User: What is the target, and where does the binder sit?

Model: It is 2-amino-4-hydroxy-6-hydroxymethyldihydropteridine pyrophosphokinase, a folate-pathway enzyme from Pseudomonadota. The site combines loops bearing hydrophobic and basic side chains with acidic strand residues and parts of helices.

User: The target sequence is: MSNVQAQRDNGSRSDSAEERRKTRLKRIIFGLGSNLGDRESYLGAAVVKLERELFLSNLRKSKIFKNPAMLLPNSPQEWDVEFFNIALSADVDLEKFSPEKILEIAKKIEKNLGRKKRAKWAPREIDIDILAIGDLRIQLGEKLIIPHPGLKERDFFVQTVSEIEPDLLALLKIS

The starting 74-residue minibinder is: QPPTLESFFEAIRNDPDFDPNMPIPSNFPYPQQQPGMREALRNGELTPEELQEIYRYYYLLYRRRRRRRRERQQ

In silico complex, binder last:
Amino acid sequence: MSNVQAQRDNGSRSDSAEERRKTRLKRIIFGLGSNLGDRESYLGAAVVKLERELFLSNLRKSKIFKNPAMLLPNSPQEWDVEFFNIALSADVDLEKFSPEKILEIAKKIEKNLGRKKRAKWAPREIDIDILAIGDLRIQLGEKLIIPHPGLKERDFFVQTVSEIEPDLLALLKIS
Amino acid sequence: QPPTLESFFEAIRNDPDFDPNMPIPSNFPYPQQQPGMREALRNGELTPEELQEIYRYYYLLYRRRRRRRRERQQ
């Protein structure tokens, strides 16, 4: 091993730097839903805010999948609004943003885009779920569960995520 | 007038066509929970068994709508 311009000749050092970068960056998947107001605009605004606040890179976004809303009996007729759903995947730097911080930012974006007061069962302008962060397994009480349990339970999470991250989805469902 | 989980389960129990053991086909387009319902599942206010009962009721409603459409088209 003759030279420490190892960044060119020593593939080991170049590979190690890239491997450290890859280890630090994790593939995060969000589920975004909207069933009130201009639903496409709310989804778009959430994507922009997530990208900006978390310095996301390598974004992939699914098509919009539509689902009927679950309504309790005697819900106001104006609540019968179909959900628009997308999945968003991106690279995030977990040294800059812990999973707890990412959740905090996602909840802040929900509050900033949505109405401050609403009835308990009412539709929301935007709903942001963290579905996965690489292959990490996280349980912080009931507030943050990664992978998100909905990946096993909700067809629209599977439909949206499978469009943009089929291999990661398959890995998460096996374990 | 505001909806509650109690009023929903009362409506389900009072429906004579409701079968608590009705199987739901795997291809049924399940309705999406409002965020408040997801919060209720997380905090135990709504159990998984109760959620399944709600899904069965939505499947019953779906079948009724499809049956009425077929009858009008004949």

How do they meet?

Model: Binder Pro31, Met37, Ile54 and Tyr58 gather around target Met70, while binder Arg38 pairs with target Asp127 and Asp129. All structures and effects here are predicted, and none is measured.

User: In the binder, Gln32 to Arg with Ile54 to Met: keep or toss?

Model: Keep; predicted binding improves. Arg32 gives up contact with target Asn67 but retains hydrogen bonds to Pro68, Met70 and Asn85 and adds a salt bridge to Asp129. Met54 rests against target Met70, as isoleucine does. The charge pair may help, though either substitution could be responsible. This becomes the best design so far.

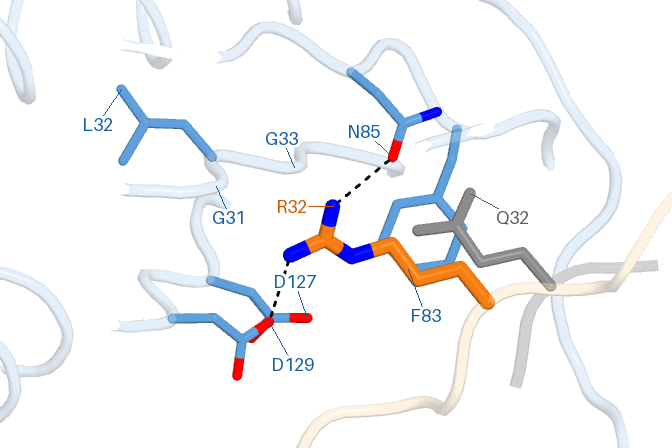
Gln32 to Arg near target Asn85, Asp127 and Asp129, with the old side chain gray, the new one orange and target residues blue. Throughout, dashed lines are the polar contacts of just the one model drawn; the text goes by what most predictions agree on, which may be fewer bonds.

User: Evaluate Tyr30 to Arg with Arg32 to Gln: better binder, worse binder, or equivalent?

Model: Equivalent, as modelled, so neither carries forward. Position 30 keeps its backbone bond to target Asn67 but stops packing against Glu153, Arg154 and Phe156. Gln32 trades the salt bridge for a hydrogen bond to target Asn67, suggesting that the bridge is dispensable.

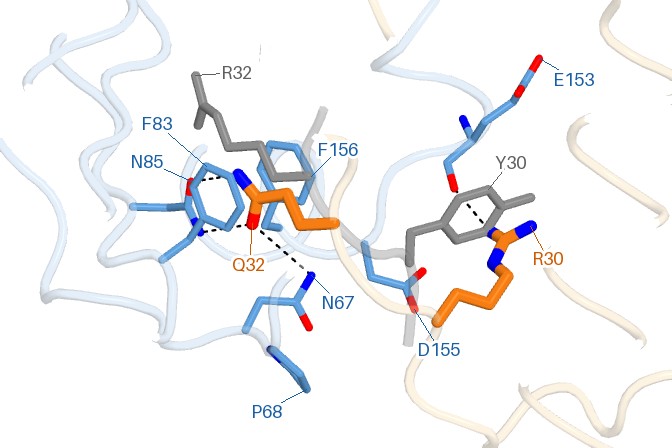
Tyr30 to Arg and Arg32 to Gln near target Asn67, Asn85 and Phe156.

User: What does Pro3 to Asp with Leu41 to Arg do to affinity?

Model: It lowers predicted affinity sharply. Pro3 nestles among target Leu72, Ser75, Trp79 and Trp121; aspartate hydrogen-bonds to Ser75 but packs against neither tryptophan. Arg41 loses leucine's faint contact with target Glu142. Weaker hydrophobic packing is a plausible cause.

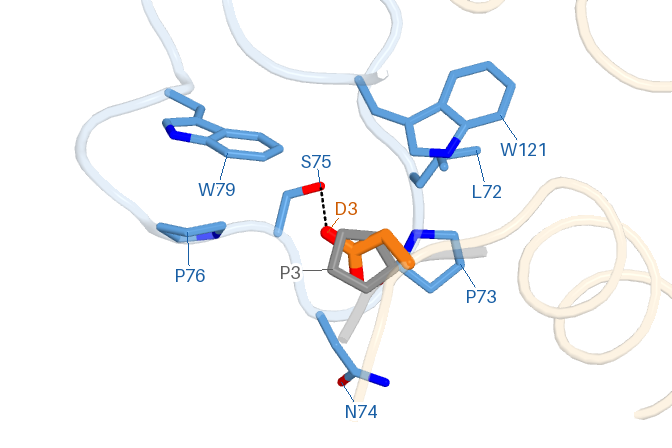
Pro3 to Asp near target Leu72, Ser75, Trp79 and Trp121.

User: Assess whether Phe8 to Pro with Arg32 to Glu damages binding.

Model: It does; predicted binding suffers, and the binder shifts. Pro8 loses contact with target Pro73 and may disturb the binder's first helix. Glu32 still touches target Pro68 and Met70 but lacks arginine's hydrogen bonds and salt bridge. An acid probably sits poorly near target Asp129.

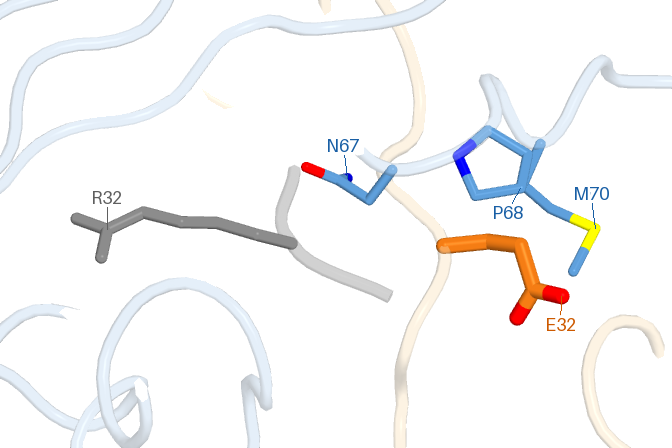
Arg32 to Glu near target Asn67, Pro68 and Met70, with the old binder laid onto the new pose.

User: Is Phe8 to Trp with Gly36 to Met an upgrade?

Model: No, a large predicted downgrade. Beforehand, Phe8 lies against target Leu72 and Pro73, and Gly36 grazes target Lys120 and Trp121. Larger side chains might crowd these loops, but the variant cannot be placed reliably, so its contacts are unknown.

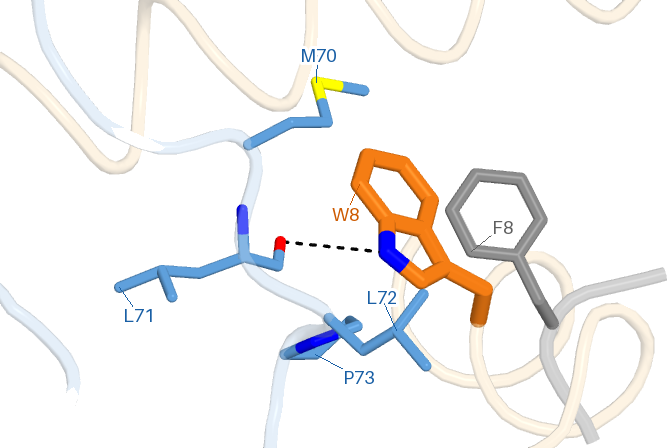
Phe8 to Trp near target Leu72 and Pro73.

User: Arg32 to Leu with Gln33 to Glu: keep or toss?

Model: Toss; computed binding worsens. Leu32 preserves the backbone bonds, but its nonpolar side chain cannot bond to target Asn85 or Asp129. Glu33 turns a hydrogen bond with target Arg154 into a salt bridge and leaves Met70. The losses apparently outweigh that gain.

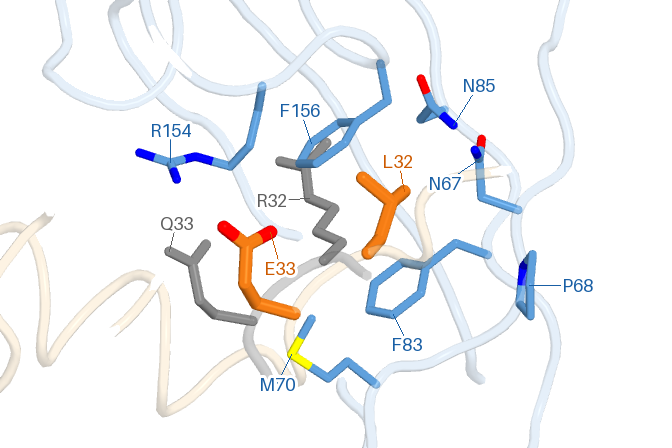
Arg32 to Leu and Gln33 to Glu near target Met70, Asn85 and Arg154.

User: Evaluate Pro31 to Phe with Glu45 to Trp: better, worse, or equivalent?

Model: A much worse binder, by prediction. The substitutions remove a rigid proline against target Met70 and an acid paired with target Lys120. Either could matter, but no dependable arrangement emerges to show what replaces those contacts.

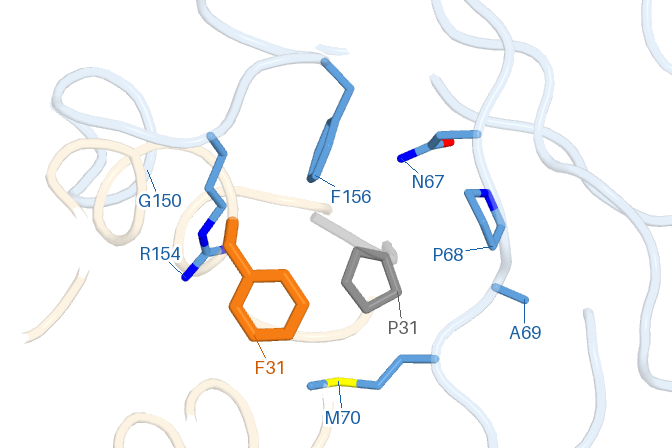
Pro31 to Phe, laid onto the earlier design's pose, near target Pro68, Met70 and Phe156.

User: What does Arg32 to Ser with Arg38 to Glu do to affinity?

Model: It lowers expected affinity. Ser32 hydrogen-bonds to target Asn67 and Asn85 but has no bridge to Asp129. Glu38 pairs with target Arg154, yet forfeits bridges to Glu110 and Asp129 and puts negative charge beside the latter. This acidic patch seems to prefer a positive partner.

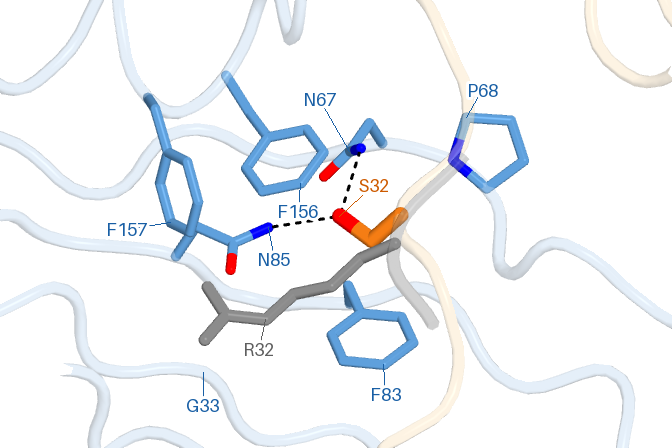
Arg32 to Ser near target Asn67, Phe83 and Asn85.

User: Assess whether Ser26 to His with Arg42 to Tyr damages binding.

Model: It does; modelled binding suffers badly. Ser26 has no lasting target contact, while Arg42 leans on target Lys143 near Lys107. The variant's placement is uncertain, and these contacts do not explain the drop.

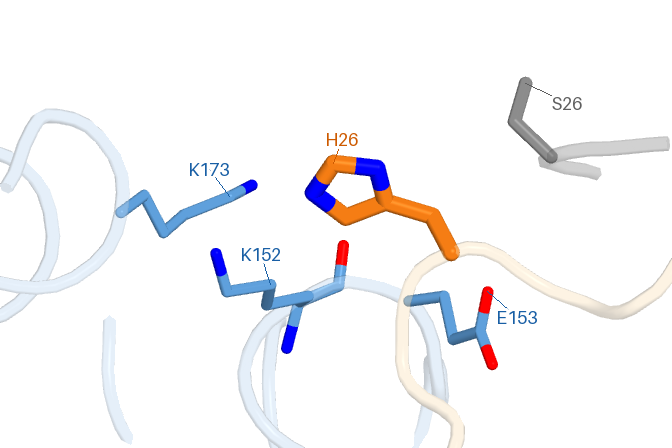
Ser26 to His, laid onto the earlier design's pose, near target Lys152, Glu153 and Lys173.

User: Is Pro31 to Met with Met37 to Trp an upgrade?

Model: No, a steep predicted downgrade. Both original residues touch target Met70, and binder Met37 also reaches target Leu72 and Trp121. A looser loop or a bulky ring could spoil that fit, though there is no trustworthy structure to confirm it.

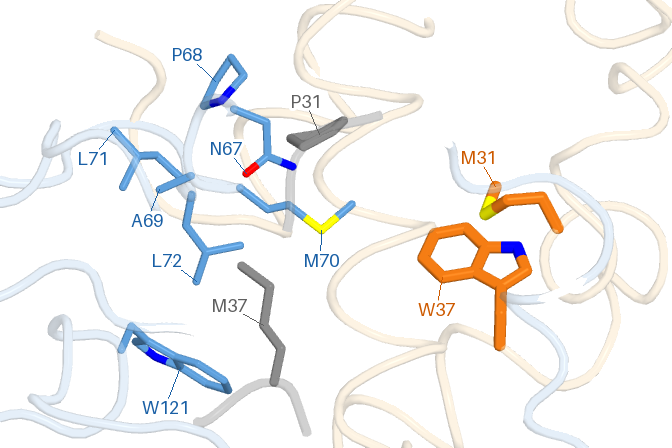
Pro31 to Met and Met37 to Trp, laid onto the earlier design's pose, near target Met70, Leu72 and Trp121.

User: Thr4 to Ser with Ser7 to Ala: keep or toss?

Model: Keep; computed binding improves. Position 4 only brushes the target before and after. Ala7 gains packing against target Pro73, which serine lacks, and alanine generally favors helices. That may explain the gain, although the substitutions are not tested separately. Both join the best design so far.

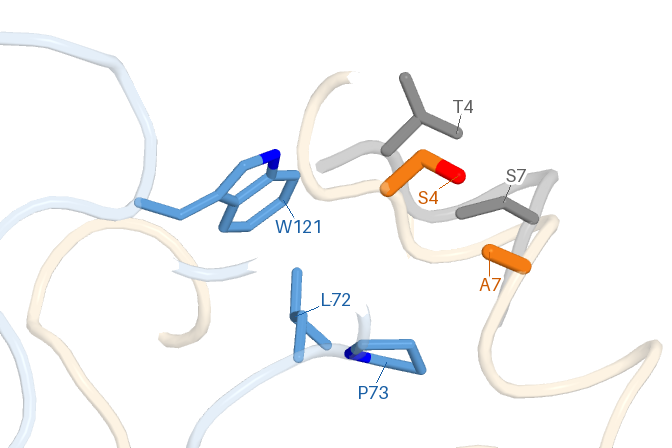
Thr4 to Ser and Ser7 to Ala near target Leu72, Pro73 and Trp121.

User: Evaluate Gln33 to Leu with Arg42 to Glu: better, worse, or equivalent?

Model: A better binder, as predicted. Leu33 packs against target Met70, which glutamine only skims in the preceding design. Glu42 forms a salt bridge with target Lys107, where arginine sets like charges together. Both changes plausibly help, and both enter the best design so far.

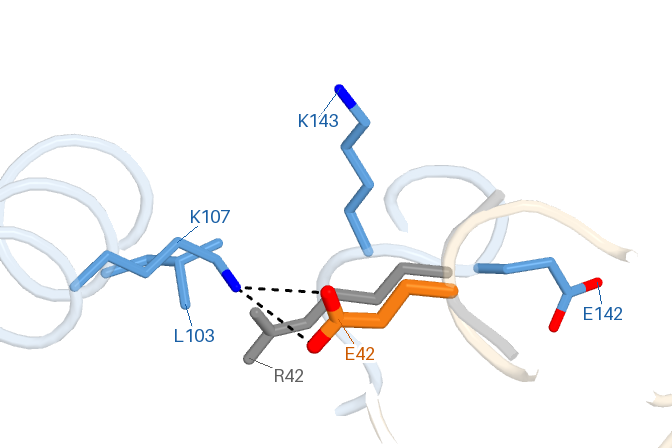
Arg42 to Glu near target Lys107, Glu142 and Lys143.

User: What does Tyr30 to Glu with Glu45 to Phe do to affinity?

Model: It lowers modelled affinity. Glu30 bridges to target Arg154 but loses packing on Glu153 and Phe156 and sits near the acidic Asp155. Phe45 abandons the bridge to target Lys120. Since an earlier variant tolerates losing the tyrosine, repulsion or the missing bridge seems the likelier cause.

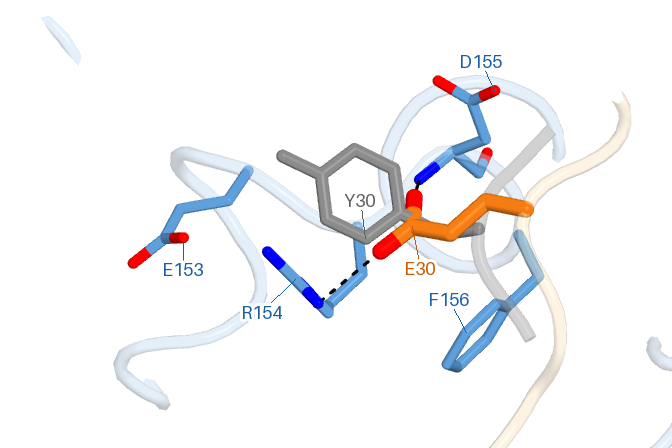
Tyr30 to Glu near target Arg154, Asp155 and Phe156.

User: Assess whether Gln34 to Ser with Gly36 to Glu damages binding.

Model: It does; predicted binding suffers greatly. The shorter Ser34 loses the hydrogen bond to target Asn35. Glu36 engages target Lys120 and Trp121 more than glycine does, but binder Glu39 loses its bridge to target Arg124. A side chain at position 36 may displace neighboring contacts.

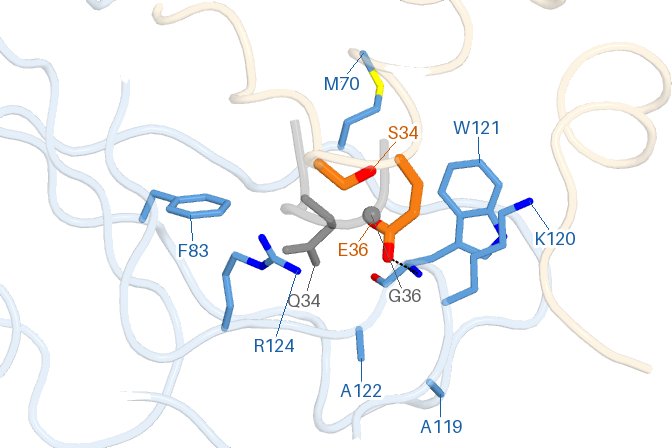
Gln34 to Ser and Gly36 to Glu near target Lys120, Trp121 and Arg124.

User: Is Pro31 to His with Met37 to Trp an upgrade?

Model: No, a major computed downgrade. His31 keeps contact with target Met70 and adds Pro68, but binder Trp37 loses target Met70. Binder Tyr30 also loses its backbone bonds to target Asn67 and Asp155, suggesting that the binder's loop is unseated.

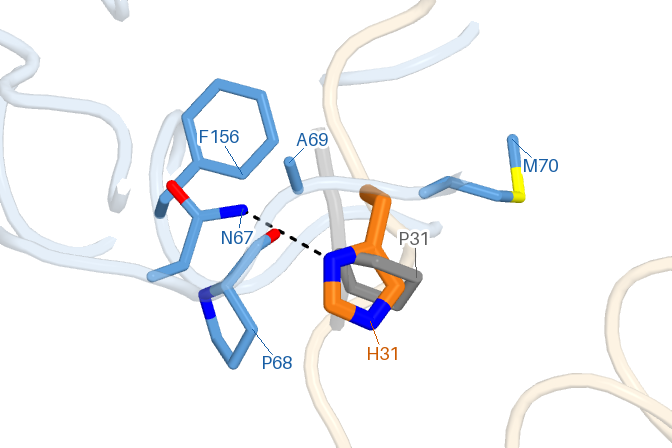
Pro31 to His near target Asn67, Pro68 and Met70.

User: Glu42 to Asp with Tyr58 to Phe: keep or toss?

Model: Toss; expected binding worsens. Asp42 retains the contacts with target Lys107 and Lys143. Phe58 still rests on target Met70 and touches Leu71, but lacks the hydroxyl that bonds to Leu71's backbone. That lost bond may be the cost, though binder Ala7 also parts from target Pro73.

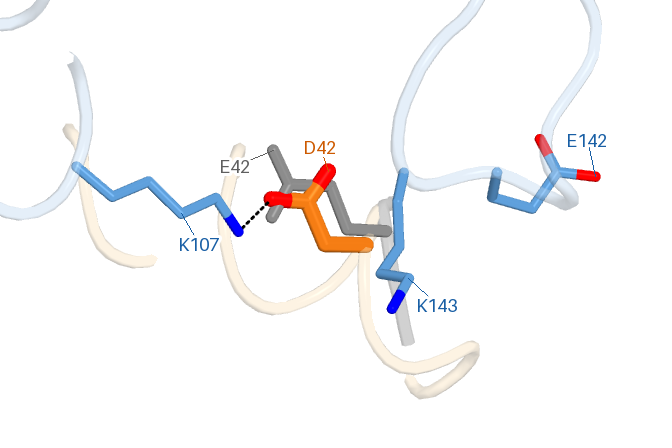
Glu42 to Asp near target Lys107 and Lys143.

User: Evaluate Leu41 to Pro with Glu42 to Asp: better, worse, or equivalent?

Model: A far worse binder, by prediction, with no reliable placement. Leu41 hardly contacts target Glu142, and the previous variant shows that aspartate can keep glutamate's bridge to target Lys107. Proline disrupting the binder's second helix is therefore a reasonable guess.

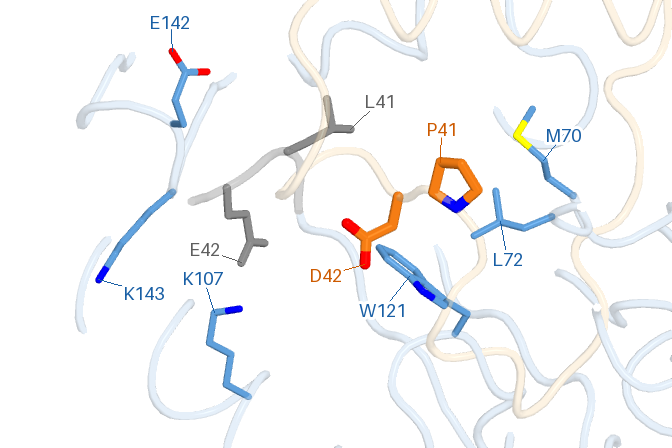
Leu41 to Pro and Glu42 to Asp, laid onto the earlier design's pose, near target Lys107, Glu142 and Lys143.

User: Which design is best overall?

Model: The one carrying Thr4 to Ser, Ser7 to Ala, Gln32 to Arg, Gln33 to Leu, Arg42 to Glu and Ile54 to Met. It is predicted to bind far better than the start, with a confidently modelled interface.

Its sequence is: QPPSLEAFFEAIRNDPDFDPNMPIPSNFPYPRLQPGMREALENGELTPEELQEMYRYYYLLYRRRRRRRRERQQ

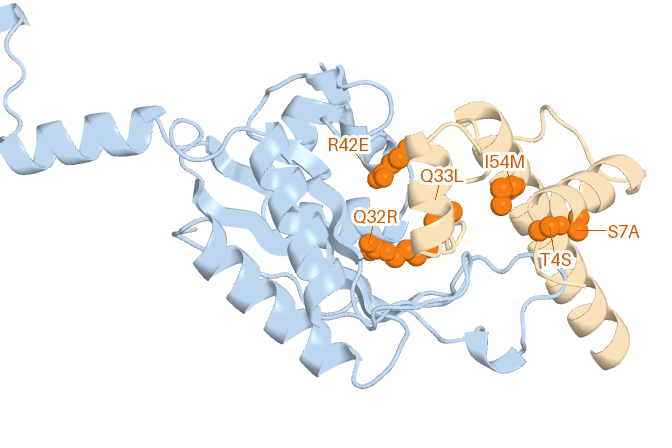
The final complex, with the target pale blue, the binder pale orange and side chains that differ from the start as orange spheres.

User: What does this target want from a binder?

Model: The predictions favor nonpolar cover for target Met70, supplied by binder Pro31, Leu33, Met37, Met54, Tyr55 and Tyr58, whose hydroxyl also bonds to the target backbone. Binder Pro3, Leu5, Ala7 and Phe8 extend that cover across target Leu72, Pro73, Trp79 and Trp121.

They also favor matched charges: binder Arg32 and Arg38 facing target Asp127 and Asp129, and binder Glu39, Glu42 and Glu45 facing target Arg124, Lys107 and Lys120, respectively. Glutamine appears workable at binder position 32, and at 34 it reaches target Asn35.

They disfavor variants with acids at binder positions 3, 30, 32 or 38, added bulk at 31, 36 or 37, or proline at helical positions 8 and 41. Because the substitutions come in pairs, each single-position preference remains an inference.